Mutating a minibinder against an IS110-like transposase domain

The target was a Bacteroides protein containing an IS110-like transposase N-terminal domain, and the sequence used may cover just one domain of it. Its binding site was a largely helical surface of aromatic and aliphatic side chains, bordered by a strand and by basic residues.

Target sequence: MRIVCGLDVHKDSVFVCILNEKGEKFEAKYGVLTPELEELHQLLLTHEVKEVTMESTSIYWYPIWRILSDIECLKLVNPLLHQAASRQKK

Starting binder, 66 residues: MSLEEYLEELLEAAKKGDEKEAKKIIEEMIEDEDFKEIGLILKEPPRDMSELRKMTKFLLNQVRNQ

Predicted complex (target, then binder):
């Protein structure tokens, strides 16, 4: 079963949405301190999430990235990175 | 020099454990207004060369898949 996760990352909180192929949805909110991010990581493991897309401004994605570095399909949507990458579009 | 080219050079320095070269590349990025914010992220958050290598590889994958 395909299970995907979206993370909406803010300065002091992360909003989680986990969605499966049956349309079942799980939503949660976590703080960004290490104990809560470890709970987020465990949540993703428990739900067997393999694909995560996180949306973040600024650098707020970094502590989430560190906790989730074992996720094989982790994607970042970030305006700073997008702007910097567009300077070398082929 | 493009962001992809900077990240490719930084990844190679991190694989070698060449801290001096890695710092040089990061400072060059910081001096460029287009890459300053990315350079600052690479300078501060990674705790060691192994973490720098992982973050650099992650960012490079994001840039290549855009």
């Amino acid at each position: 079963m395909r299970i995907v996760c979206g993370l909406d990352v803010h300065k002091d909180s992360v909003f989680v949405c986990i969605l499966n192929e049956k349309g079942e949805k799980f939503e949660a909110k976590y703080g960004v301190l290490t104990p809560e991010l470890e709970e987020l990581h465990q949540l993703l493991l428990t739900h067997e999430v393999k694909e995560v897309t996180m949306e973040s401004t600024s650098i707020y994605w970094y502590p989430i990235w560190r906790i989730l570095s074992d996720i094989e399909c982790l994607k970042l949507v970030n305006p700073l990175l997008h702007q910097a990458a567009s300077r070398q579009k082929k | 020099m493009s962001l992809e080219e900077y990240l490719e050079e930084l990844l190679e320095a991190a694989k070698k454990g060449d801290e001096k070269e890695a710092k040089k590349i990061i400072e060059e990025m910081i001096e460029d207004e287009d890459f300053k914010e990315i350079g600052l992220i690479l300078k501060e958050p990674p705790r060691d060369m192994s973490e720098l290598r992982k973050m650099t590889k992650f960012l490079l994958n994001q840039v290549r898949n855009q």

Binder helix 4 laid Met55, Phe58 and Leu59 across a patch formed by target Trp61, Tyr62, Trp65, Leu74, Leu76 and Leu81. Helix 3 reached target Ile59 and Leu80, among others, while helix 1 touched target Ala84 and Ala85. All structures and binding outcomes here were predictions from modeled interfaces, not measurements. Each mutant was made from, and compared with, the best design so far, called the template.

1. F58L made predicted binding much weaker. Binder Phe58, in helix 4, had rested against target Trp61, Trp65, Leu74 and Leu76, and with leucine there the binder could not be placed reliably. The smaller side chain probably could not fill the space between these residues.

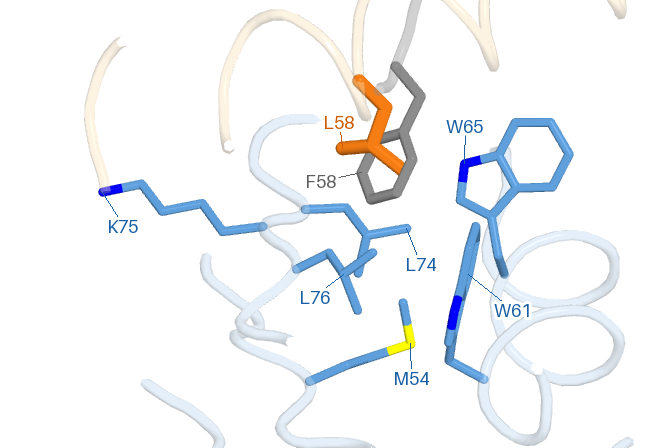
F58L beside target Trp61, Trp65, Leu74 and Leu76, with the old side chain in gray, the new one in orange and target residues in blue. In every panel, a dashed line is a polar contact in that particular model; the discussion ignores those that don't recur across predictions.

2. F58M also scored far below the template, and again no dependable complex emerged. Methionine is hydrophobic and more flexible than leucine, so the two results together suggested that this patch needed the size or flat face of an aromatic ring.

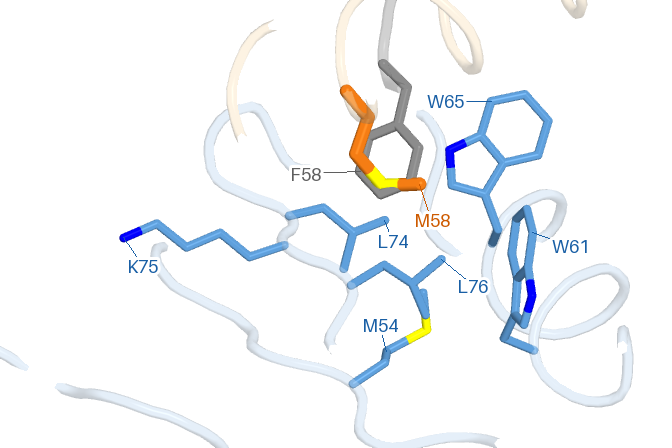
F58M among target Trp61, Trp65, Leu74 and Leu76.

3. L3V/E4K/Q62R was computed to be unfavorable. In binder helix 1, Val3 still touched target Ala84 and Ala85, and position 4 had no lasting contact before or after. In helix 4, Arg62 kept the packing of Gln62 but lost its hydrogen bonds to the backbone of target Leu74 and Leu76. That loss was a plausible cause, though no mutation was tested alone.

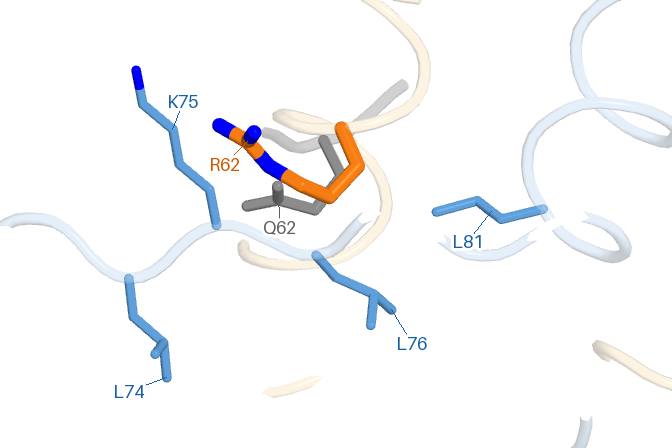
Q62R next to target Leu74, Lys75, Leu76 and Leu81.

4. With S2Y/L3H/E51Q, computed binding went down. Binder Tyr2 gained contacts with target Arg87, Gln88 and Lys89, but His3 no longer reached target Ala85. In helix 4, Gln51 gave up the glutamate's hydrogen bond to target Tyr62 and its salt bridge to target Arg66. The whole binder also shifted, so the blame could not be assigned to one mutation.

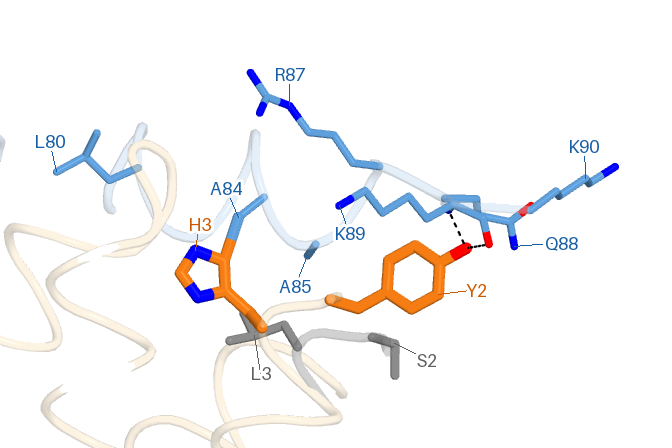
L3H and S2Y near target Ala84, Ala85, Arg87, Gln88 and Lys89.

5. E51M was predicted to be neutral and was not kept. Binder Met51 still lay against target Trp65, while the polar links to target Tyr62 and Arg66 disappeared, as did those from binder Pro45. Apparently these bonds were dispensable here, or hydrophobic packing compensated for them.

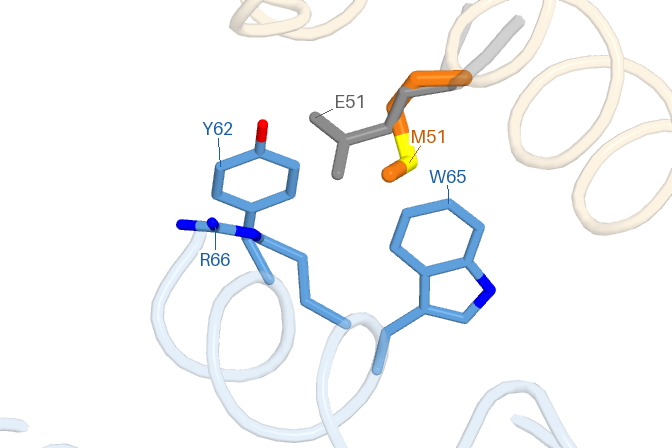
E51M with target Tyr62, Trp65 and Arg66.

6. D34S/I41T/M55A was predicted to be strongly deleterious, leaving no trustworthy binding mode. In the template, loop residue Asp34 had paired with target Arg87, Ile41 had touched target Ile59 and Trp61, and Met55 had contacted target Trp61, Tyr62 and Trp65. Shrinking all three probably removed too much interface, but their separate shares were unknown.

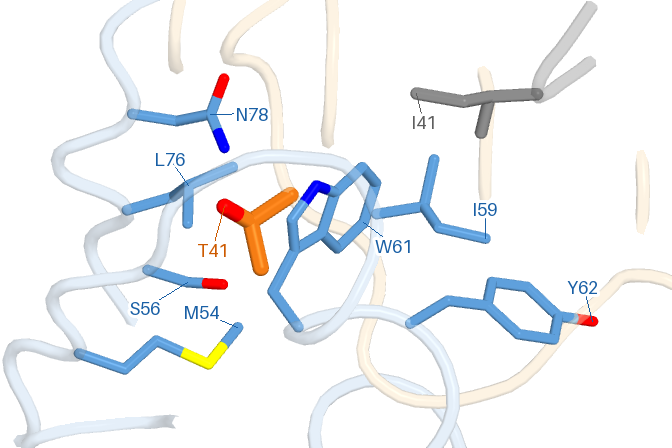
I41T, with the mutant overlaid on the template's pose, near target Ile59, Trp61 and Tyr62.

7. L59A sent computed binding sharply down. Binder Leu59, in helix 4, had bridged target Trp61 and Leu81, and the alanine mutant had no reliable placement. A methyl group was presumably too short to span those two hydrophobic side chains.

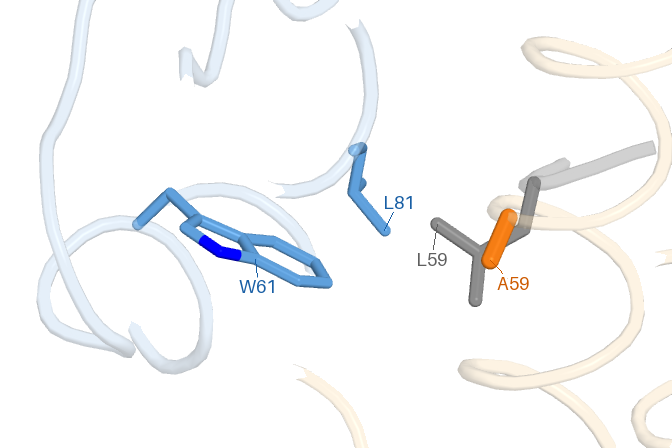
L59A beside target Trp61 and Leu81.

8. Q62N scored about level with the template, which stayed unchanged. The shorter amide of binder Asn62 retained the packing and backbone hydrogen bond at target Leu76, but lost target Leu74, Lys75 and Leu81. This hinted that Leu76 was the partner that mattered most.

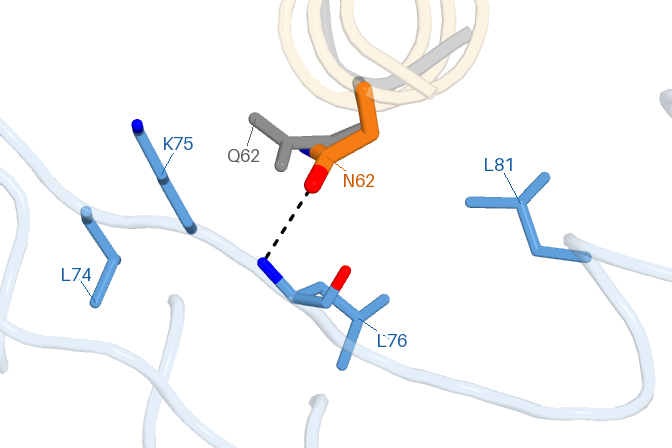
Q62N alongside target Leu74, Lys75, Leu76 and Leu81.

9. For S2A/L3F/L59V, predicted binding was weaker. Binder Ala2 only grazed target Lys89, and Phe3 traded target Ala85 for Leu81. Binder Val59 held on to target Leu81 but lost Trp61. A cost from shortening position 59 would agree with L59A, although the other mutations may have contributed.

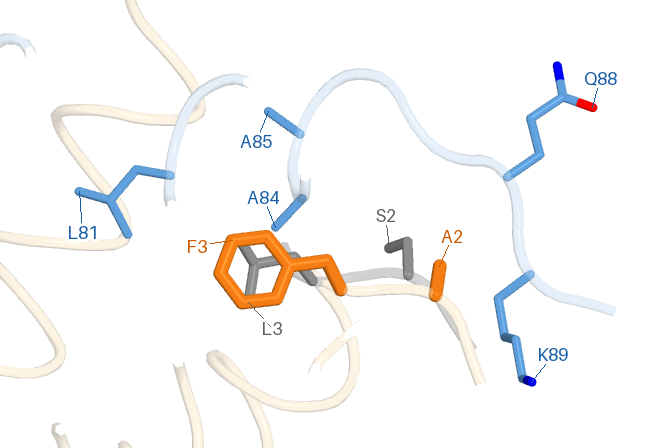
L3F and S2A near target Leu81, Ala84, Ala85 and Lys89.

10. R47E was predicted to be beneficial and became the template. Arg47, in the binder loop before helix 4, had put a positive charge close to target Arg66. Glu47 formed a salt bridge with that same residue, so the gain most likely came from turning repulsion into attraction.

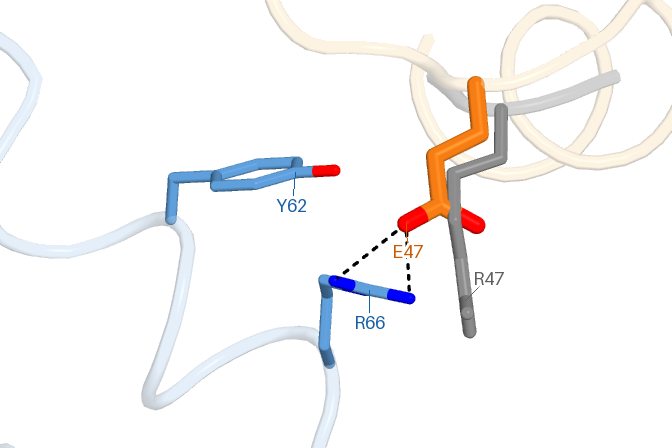
R47E with target Tyr62 and Arg66.

11. I38V/I41Q/P45L scored above the template, and all three helix 3 mutations were carried forward. Binder Val38 lost the isoleucine's close packing with target Leu80 and Leu81, and Gln41 kept target Ile59 but lost Trp61. Binder Leu45 added target Ile59 while preserving the packing and backbone hydrogen bond with target Tyr62. Its extra hydrophobic contact may have outweighed the losses, but no mutant isolated it.

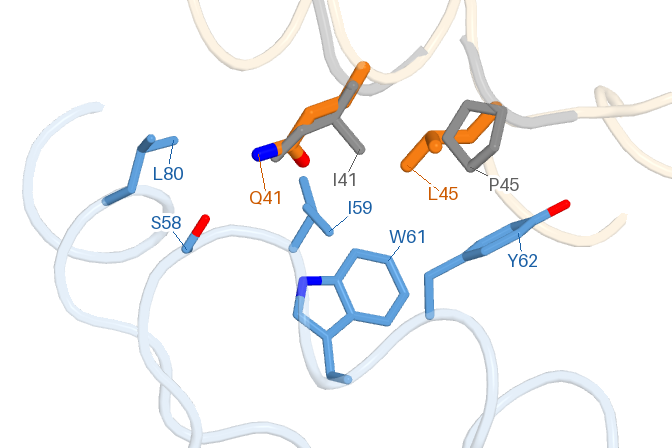
I41Q and P45L near target Ile59, Trp61, Tyr62 and Leu80.

12. L3H was computed to be highly unfavorable. Binder Leu3 had covered target Ala84 and Ala85, whereas histidine reached only Ala84, as in mutant 4. A polar ring was probably a poor match for two methyl groups, though the small contact change did not fully explain so large a drop.

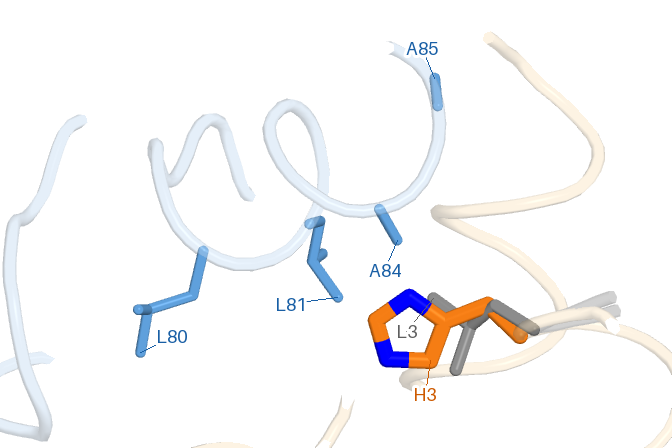
L3H beside target Leu80, Leu81, Ala84 and Ala85.

13. E51K/F58T/Q62M left predicted binding far weaker, with no credible complex. These helix 4 mutations reversed a charge that had paired with target Arg66, removed the ring that met target Trp61 and Trp65, and took away the amide that bonded to the target strand. Mutants 1 and 2 suggested that losing binder Phe58 could have been enough.

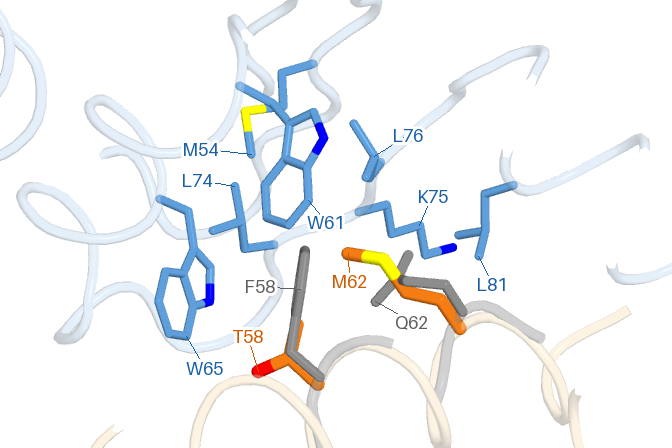
Q62M and F58T, with the mutant overlaid on the template's pose, among target Trp61, Trp65, Leu74 and Leu76.

14. F35Y scored far below the template. Phe35, in a binder loop, had leaned on target Ala84 and Arg87. Tyrosine gained a hydrogen bond to the Ala84 backbone but lost Arg87, and binder Leu3 and Val63 both lost target Ala85. Accommodating the hydroxyl may have disturbed the surrounding packing.

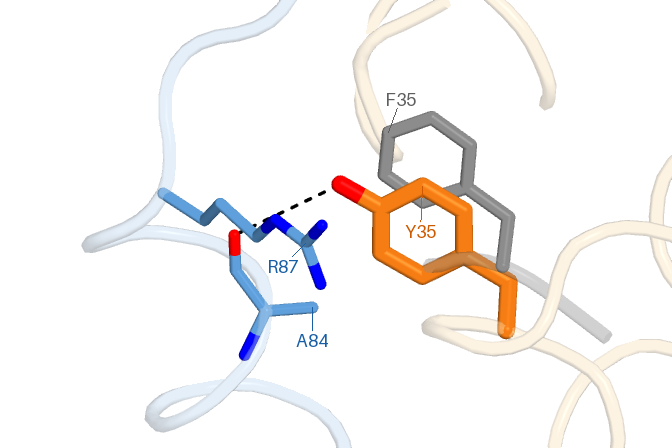
F35Y with target Ala84 and Arg87.

15. E37M left computed binding essentially unchanged and was not adopted. Both side chains at this helix 3 position rested on target Leu80, suggesting that the glutamate's methylene groups already supplied the useful contact.

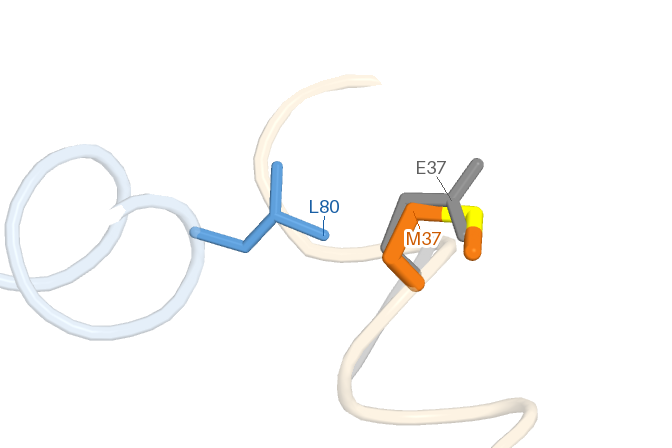
E37M next to target Leu80.

16. With Q41M, predicted binding was stronger, and the mutant became the template. Binder Gln41 had packed only against target Ile59, while methionine also reached target Leu80. A long, flexible, nonpolar side chain plausibly suited the space between these aliphatic residues better than an amide.

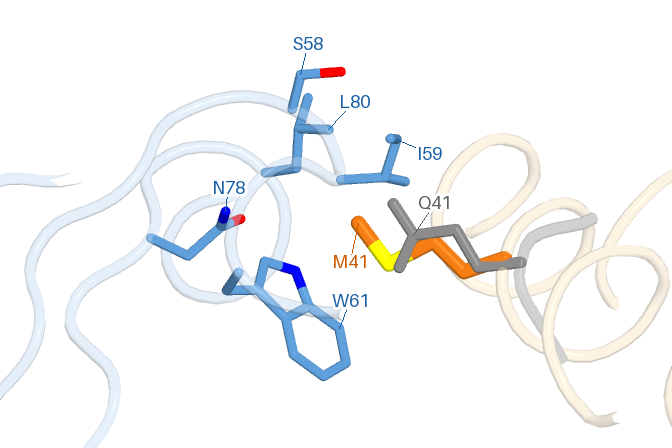
Q41M among target Ile59, Trp61, Asn78 and Leu80.

17. K54R was predicted to be neutral, so the template kept its lysine. In helix 4, binder Arg54 maintained the packing on target Trp65, added a hydrogen bond to its backbone and touched target Ser69. The contacts did not explain why these additions brought no gain.

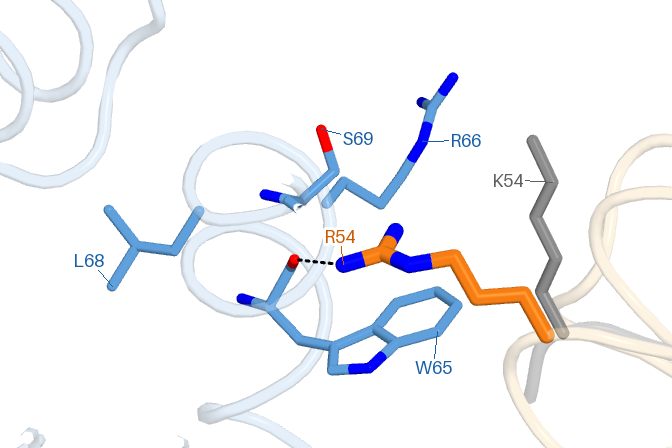
K54R near target Trp65, Arg66 and Ser69.

The best design was mutant 16, which carried I38V/I41M/P45L/R47E relative to the start. Its predicted binding was far stronger than the starting binder's, and its interface was modeled with confidence.

Final sequence: MSLEEYLEELLEAAKKGDEKEAKKIIEEMIEDEDFKEVGLMLKELPEDMSELRKMTKFLLNQVRNQ

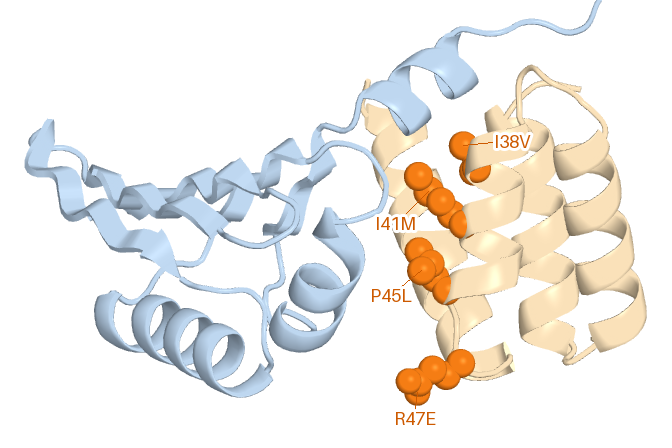
The final complex, with the target in pale blue, the binder in pale orange and side chains that differ from the start as orange spheres.

Overall, the predictions favored a hydrophobic anchor on binder helix 4: aromatic Phe58 against target Trp61 and Trp65, and full-length Leu59 across target Trp61 and Leu81. Binder Met55 shared that patch but was never changed alone. Near target Ala84 and Ala85, they favored nonpolar Leu3 and Phe35 on the binder. Around this core, the preferred binder residues were an acid at 47 facing target Arg66, methionine at 41 between target Ile59 and Leu80, and possibly leucine at 45. Either amide served at binder position 62, and positions 37, 51 and 54 tolerated the single substitutions tried. The predictions argued against shrinking the anchor residues, putting polar rings at binder positions 3 or 35, and placing positive charge beside target Arg66.